# Reshaping a nanobody against a carboxymuconolactone decarboxylase-like protein

A tyrosine on one of the target's helices, met by two neighbouring phenylalanines of the binder, is the landmark of this site. The target is a carboxymuconolactone decarboxylase-like domain-containing protein from Bacillales, and the binder is a 126-residue nanobody. All structures and binding effects here are computed and await experimental confirmation.

Target sequence: MRINAEQNLENYRKGIEQLNEHLPNAISEYNRFTGESFEGGEIDRPHKHLMALAISIKDGDEASITYHMDQCVAMECTDQQIYETMVVAAGYGGGSAMSQGVTAGLEILKQLRNR

Starting nanobody: QVQLQESGGGLVQAGGSLRLSCAASERLDSNYGVGWFRQGPGKEREFAAAIRLRDGRTYYADSVKGRFTISRDNDKNTVYLQMNSLKPDDTAVYYCAAQFLFFGFLTQNQRSYLYWGQGTQVTVSS

Numbering is sequential along each chain, with no antibody scheme. Residues are the nanobody's unless marked as the target's. Each candidate is compared with the parent sequence, the best design so far.

## Tyrosine in place of Phe103, arginine in place of Tyr115

Q: Would this candidate bind better or worse than the parent sequence?

A: Worse, by prediction. In the CDR3 loop, Phe103 nestles among target Leu9, Tyr12, Ala63 and Tyr67, while Tyr115 hydrogen-bonds to target Glu39. The candidate cannot be placed reliably, so its contacts offer no explanation.

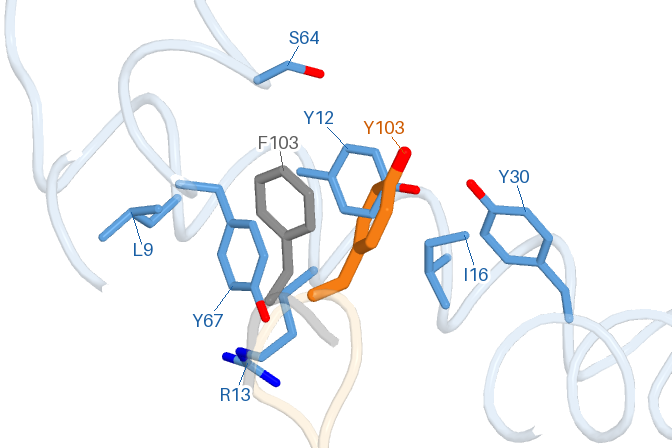
Tyrosine (orange) in place of Phe103 (gray), overlaid on the parent pose near target Leu9, Tyr12 and Tyr67 (blue). Each close-up shows one of several predicted models, with close polar atoms joined by dashes; the text counts only contacts that most of the models share.

## Serine in place of Asn31, tyrosine in place of Gly104

Q: Do these replacements leave the target more firmly bound?

A: Yes, far more firmly in the model. Gly104 only grazes target Arg13, whereas Tyr104 lies against target Leu9 and Tyr67 and hydrogen-bonds to target Asp70 and Gln71. A ring tipped with a hydroxyl plausibly suits this greasy patch with its polar rim. In CDR1, Ser31 keeps a hydrogen bond to target Gln71 and adds one to target Arg45. Both replacements are carried forward.

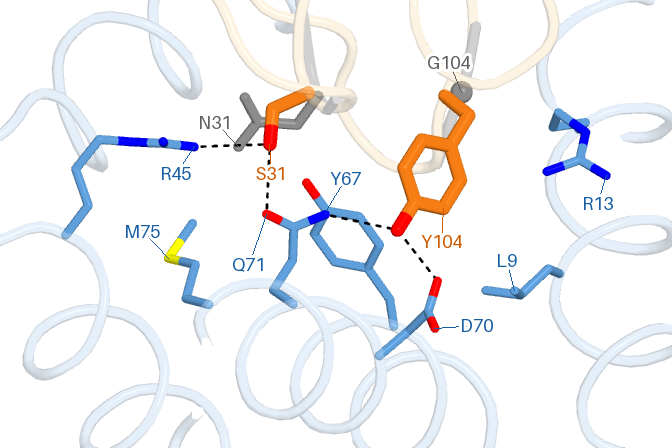
Serine in place of Asn31 and tyrosine in place of Gly104, with target Arg45, Tyr67 and Gln71.

## Leucine in place of Thr107, tyrosine in place of Leu114

Q: Would this pair be expected to raise or lower binding?

A: Lower it sharply, most likely. Leu114 rests along target Arg32, Gly35 and Glu36, but tyrosine retains only the glycine contact. Position 107 loses its faint touch, and the salt bridge from Asp29 to target Arg45 disappears.

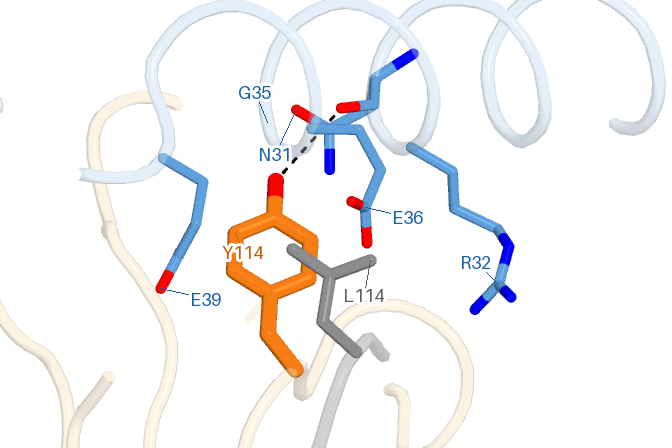
Tyrosine in place of Leu114, beside target Arg32, Gly35 and Glu36.

## Tyrosine in place of Gln99, serine in place of Phe105

Q: Is this a better or worse binder than the parent sequence?

A: A far worse one is predicted, with no dependable pose. Gln99 hydrogen-bonds to target Asn31, and Phe105 covers target Ile16, Glu17 and Asn20. Serine is probably too small to stand in for that ring.

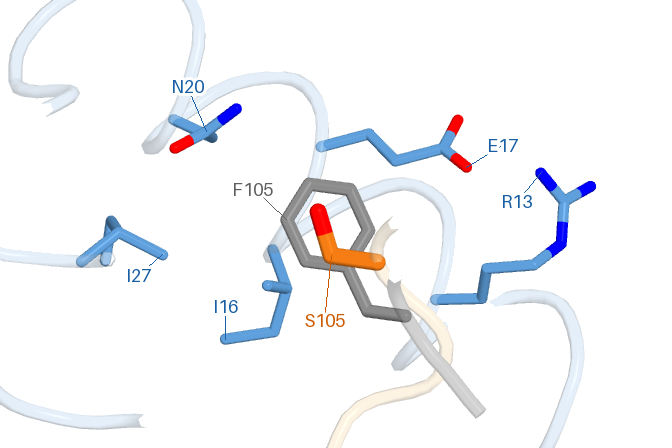
Serine in place of Phe105, near target Ile16, Glu17 and Asn20.

## Tyrosine in place of Phe105, aspartate in place of Thr107

Q: Does this candidate hold the target more firmly?

A: No, its computed grip is much weaker, and the pose changes. Residue 105 leaves target Ile16 for target Arg45 and His49. Thr107 skims target Ser28 and Asn31, whereas Asp107 ends up by the like-charged target Asp70. Such rearrangement makes blame hard to assign.

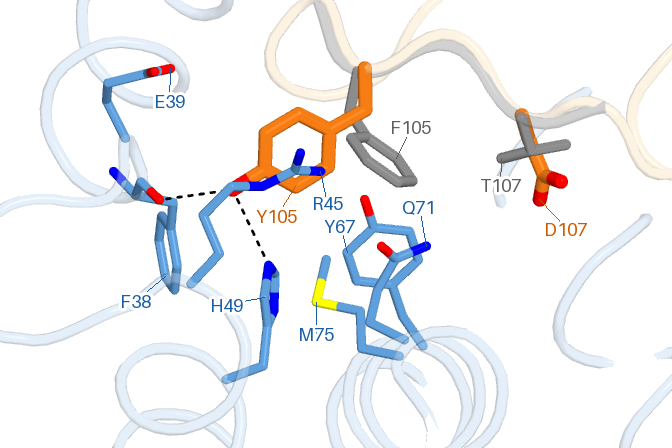
Tyrosine in place of Phe105 and aspartate in place of Thr107, with the parent overlaid, near target Arg45 and His49.

## Tyrosine in place of Asn109, glutamate in place of Ser112

Q: Relative to the parent sequence, should binding rise or fall?

A: It is expected to fall steeply. Both original residues hydrogen-bond to target Ser28. In a different pose, Tyr109 meets target Ala74, and Glu112 pairs with target Arg13 but approaches target Asp70. The larger side chains may not fit the original arrangement.

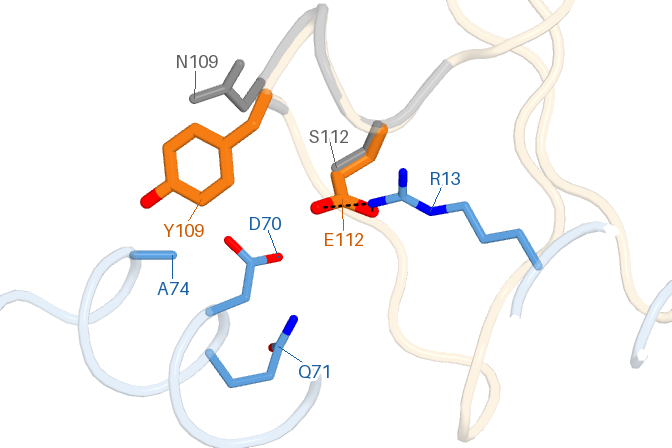
Tyrosine in place of Asn109 and glutamate in place of Ser112, with the parent overlaid, near target Arg13 and Ala74.

## Glycine in place of Tyr104, serine in place of Asn109

Q: Would binding be better or worse with these replacements?

A: Far worse, as modelled. Ser109 preserves the hydrogen bond to target Ser28, but Gly104 gives up the tyrosine's packing and hydrogen bonds, making the missing side chain the likelier cause.

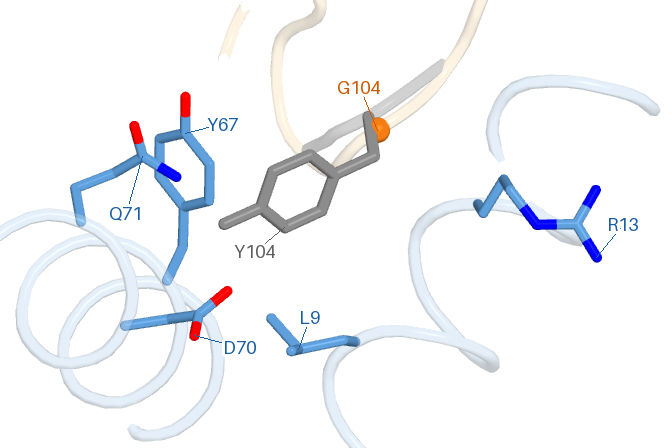
Glycine in place of Tyr104, with target Leu9, Tyr67, Asp70 and Gln71.

## Tyrosine in place of Phe103, asparagine in place of Tyr104

Q: Is the target held more firmly than by the parent sequence?

A: No, less firmly by prediction. Tyr103 keeps target Tyr12 and Tyr67 but loses target Leu9 and Ala63, perhaps because its hydroxyl suits nonpolar surroundings poorly. Asn104 leans on target Arg13 instead of the tyrosine's partners.

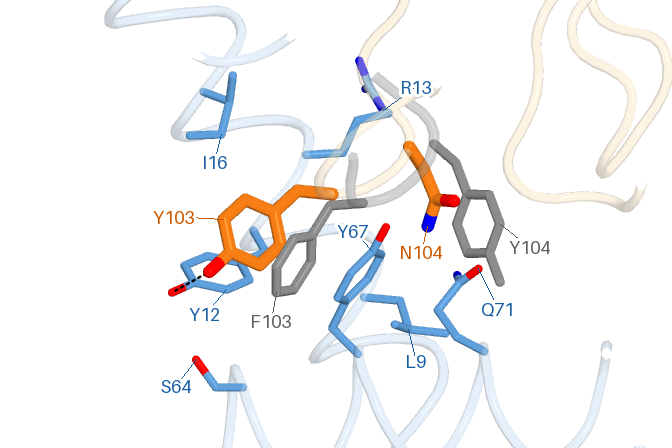
Tyrosine in place of Phe103 and asparagine in place of Tyr104, near target Tyr12, Arg13 and Tyr67.

## Tryptophan in place of Leu114, asparagine in place of Tyr115

Q: Would these replacements raise or lower binding?

A: Neither; predicted binding is about the same, and the parent sequence stays. Trp114 still covers target Arg32 and Gly35, while Asn115 lets go of target Glu39. New hydrogen bonds elsewhere, to target Arg13 and Asn25, may offset the losses.

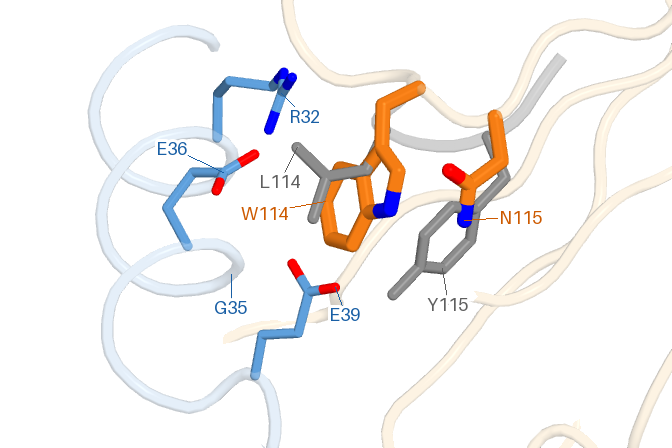
Tryptophan in place of Leu114 and asparagine in place of Tyr115, beside target Arg32 and Glu39.

## Tyrosine in place of Phe105, serine in place of Asn109

Q: Does this candidate bind better or worse than the parent sequence?

A: Better, in the model. Tyr105 keeps the phenylalanine's partners, extends to target Arg13 and Ile27, and hydrogen-bonds to target Asn20. Ser109 loses the hydrogen bond to target Ser28, so the gain plausibly reflects tyrosine's fit to a partly polar surface, although neither replacement is tested alone. Both are carried forward.

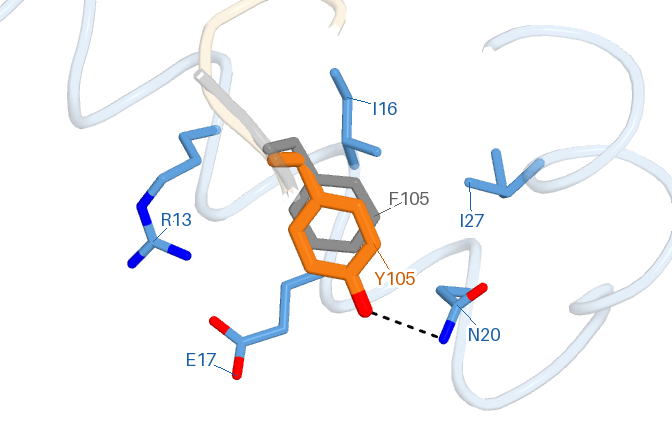
Tyrosine in place of Phe105, with target Arg13, Ile16, Asn20 and Ile27.

## Methionine in place of Gln99, glutamine in place of Ser112

Q: Does this pair give a firmer hold?

A: No, a far weaker one is predicted, and the placement is uncertain. Methionine cannot reproduce the hydrogen bond from Gln99 to target Asn31, and glutamine may be too long where Ser112 bonds to the backbone of target Ser28.

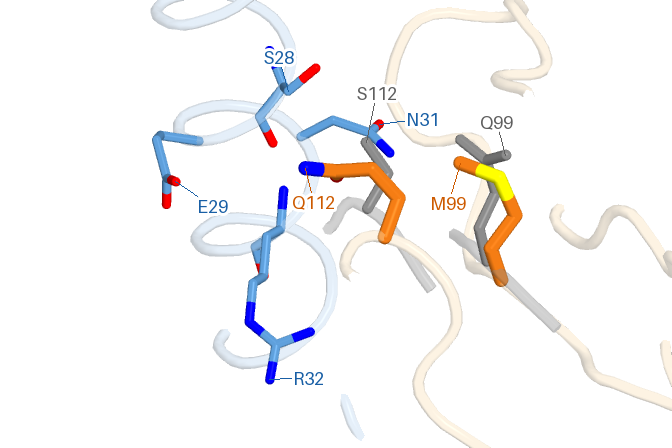
Methionine in place of Gln99 and glutamine in place of Ser112, near target Ser28 and Asn31.

## Asparagine in place of Ser31, glycine in place of Tyr104

Q: Should restoring these starting residues raise or lower binding?

A: A large drop is expected, and no trustworthy pose emerges. Ser31 hydrogen-bonds to target Arg45, and Tyr104 spans target Leu9, Tyr67, Asp70 and Gln71. Tyr105 apparently cannot make up for their removal.

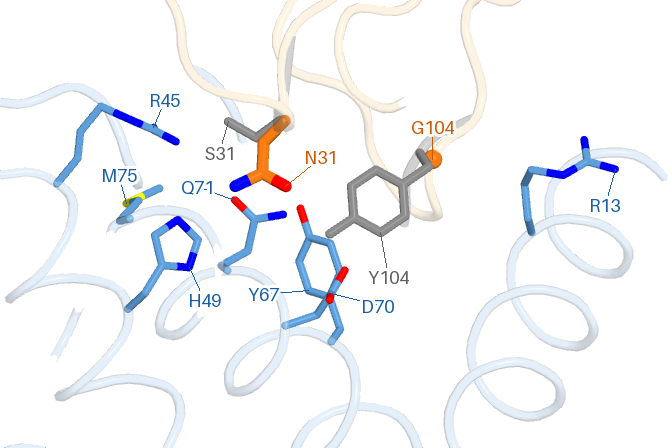
Asparagine in place of Ser31 and glycine in place of Tyr104, overlaid on the parent pose near target Arg45 and Tyr67.

## Serine in place of Asp29, glutamine in place of Tyr32

Q: Would this CDR1 candidate bind better or worse?

A: Much worse, by computation. Asp29 forms a salt bridge with target Arg45, and Tyr32 both packs against and hydrogen-bonds to it. The replacements make only glancing contacts, and Ser31 loses its bond too, suggesting that this arginine anchors the loop.

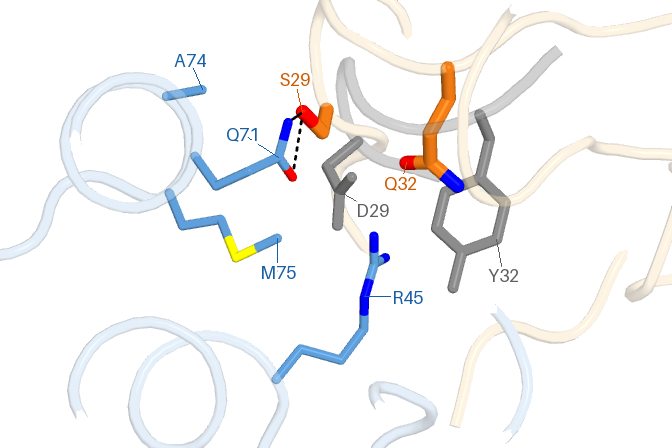
Serine in place of Asp29 and glutamine in place of Tyr32, with target Arg45 and Gln71.

## Phenylalanine in place of Tyr104, serine in place of Tyr105

Q: Is the target bound more firmly after these replacements?

A: No, far less firmly in the prediction. Phe104 still packs but lacks the hydroxyl for bonding to target Asp70 and Gln71. Ser105 retains only target Ile16. Either loss could matter.

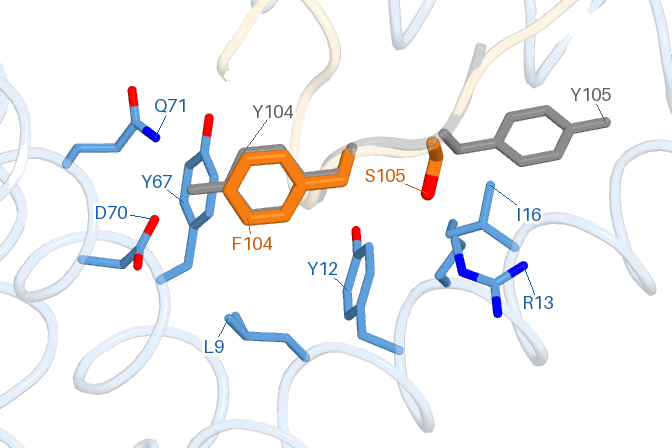
Phenylalanine in place of Tyr104 and serine in place of Tyr105, near target Ile16, Tyr67 and Asp70.

## Proline in place of Ser112, glutamine in place of Tyr113

Q: Would this pair raise or lower binding?

A: It greatly lowers predicted binding and leaves the pose unresolved. Tyr113 only brushes target Arg32. Proline cannot donate serine's hydrogen bond to the backbone of target Ser28 and may distort the loop.

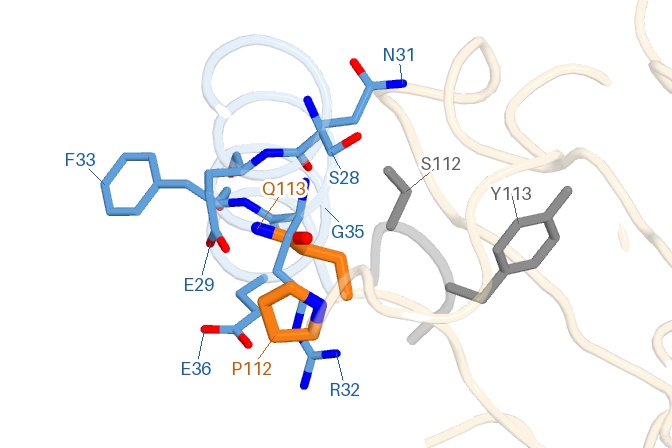
Proline in place of Ser112 and glutamine in place of Tyr113, overlaid on the parent pose near target Ser28 and Arg32.

## Glycine in place of Tyr104, asparagine in place of Thr107

Q: Is binding better or worse than for the parent sequence?

A: It is computed to be far worse, in a different pose. Gly104 merely grazes target Gly35 and Arg45, and residue 107 drifts from around target Ser28 toward target Asp70. Tyr104 may help set the nanobody's orientation.

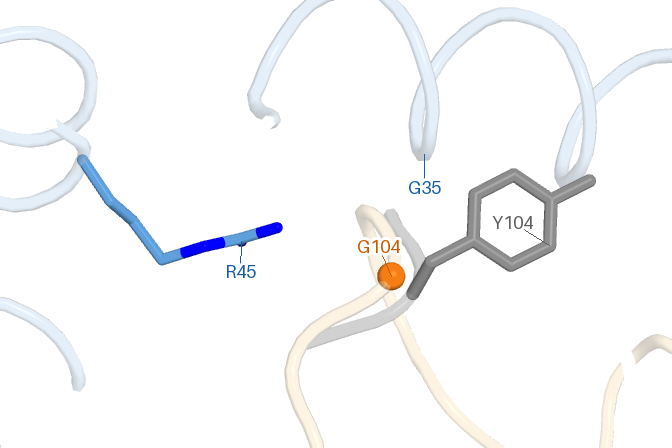
Glycine in place of Tyr104, with the parent overlaid, near target Gly35 and Arg45.

## Leucine in place of Phe103, valine in place of Tyr104

Q: Do these aliphatic side chains hold the target more firmly?

A: No, the modelled hold is much weaker. Leu103 shifts from target Leu9 and Tyr67 toward target Ile16 and Tyr30. Val104 packs without the tyrosine's hydrogen bonds, and Phe102 loses target Tyr12 and Ile16. Hydrophobicity alone seems insufficient.

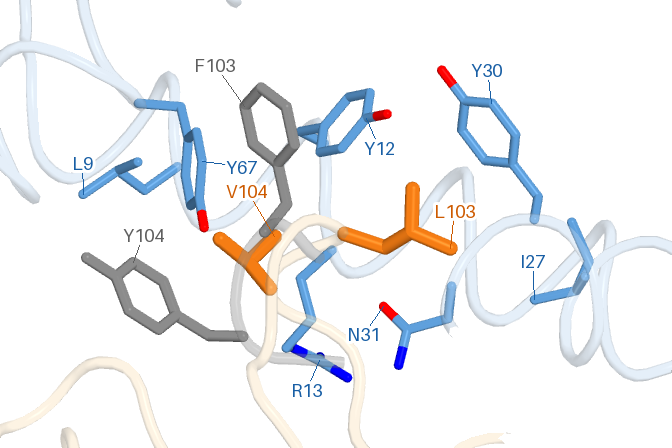
Leucine in place of Phe103 and valine in place of Tyr104, among target Leu9, Tyr12, Tyr30 and Tyr67.

## Asparagine in place of Tyr104, arginine in place of Ser109

Q: Relative to the parent sequence, would binding rise or fall?

A: A steep fall is predicted, and the pose changes. Asn104 abandons the tyrosine's site and scarcely reaches target Asn31 and Gly35. Residue 109 leaves target Ser28 for a salt bridge with target Asp70, but nears the like-charged target Arg115. The new ion pair apparently cannot compensate.

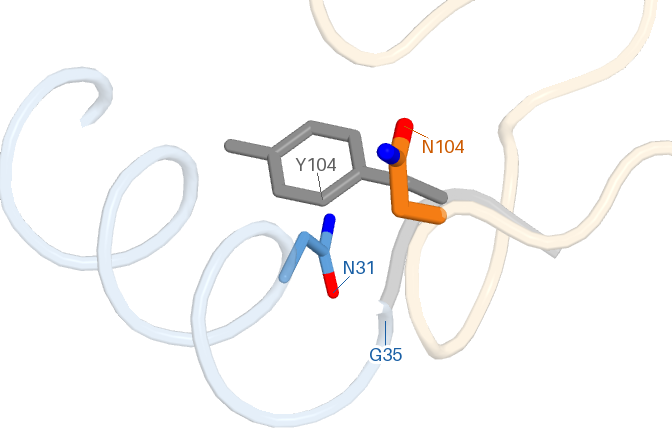
Asparagine in place of Tyr104, with the parent overlaid, near target Asn31 and Gly35.

## What this target wants from a binder

The best design carries serine in place of Asn31, tyrosine in place of Gly104, tyrosine in place of Phe105 and serine in place of Asn109. It is predicted to bind far better than the start, with a confidently modelled interface.

Final sequence: QVQLQESGGGLVQAGGSLRLSCAASERLDSSYGVGWFRQGPGKEREFAAAIRLRDGRTYYADSVKGRFTISRDNDKNTVYLQMNSLKPDDTAVYYCAAQFLFFYYLTQSQRSYLYWGQGTQVTVSS

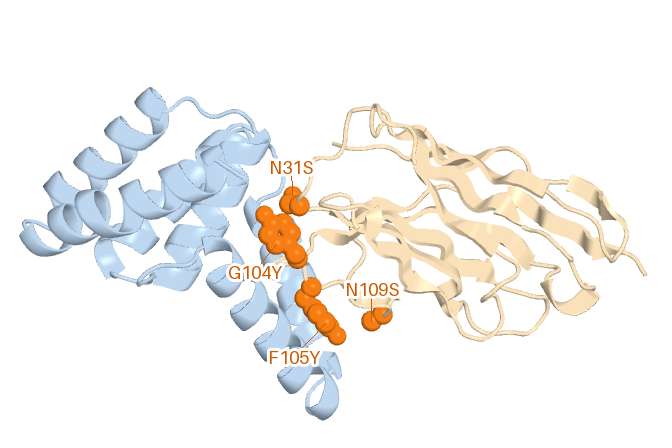
The final complex, with the target pale blue, the nanobody pale orange and the changed side chains as orange spheres.

The predictions favor an aromatic CDR3 laid across the target's helices. Phe100 and Phe102, never varied, supply packing, and phenylalanine looks best at 103, beside target Tyr12 and Tyr67. Tyrosine is favored at 104 and 105, where nonpolar surface adjoins hydrogen-bonding partners: target Asp70 and Gln71 for the first, target Asn20 for the second.

Around this core, they favor Asp29, Ser31 and Tyr32 gathered on target Arg45, a hydrogen-bonding glutamine at 99, and small polar residues at 109 and 112. Positions 114 and 115 tolerate at least one alternative pair.

Because replacements come in pairs, these individual preferences are inferences. The predictions argue against removing the rings at 103 to 105, loosening the contacts with target Arg45, adding bulk at 109 or 112, or putting proline at 112.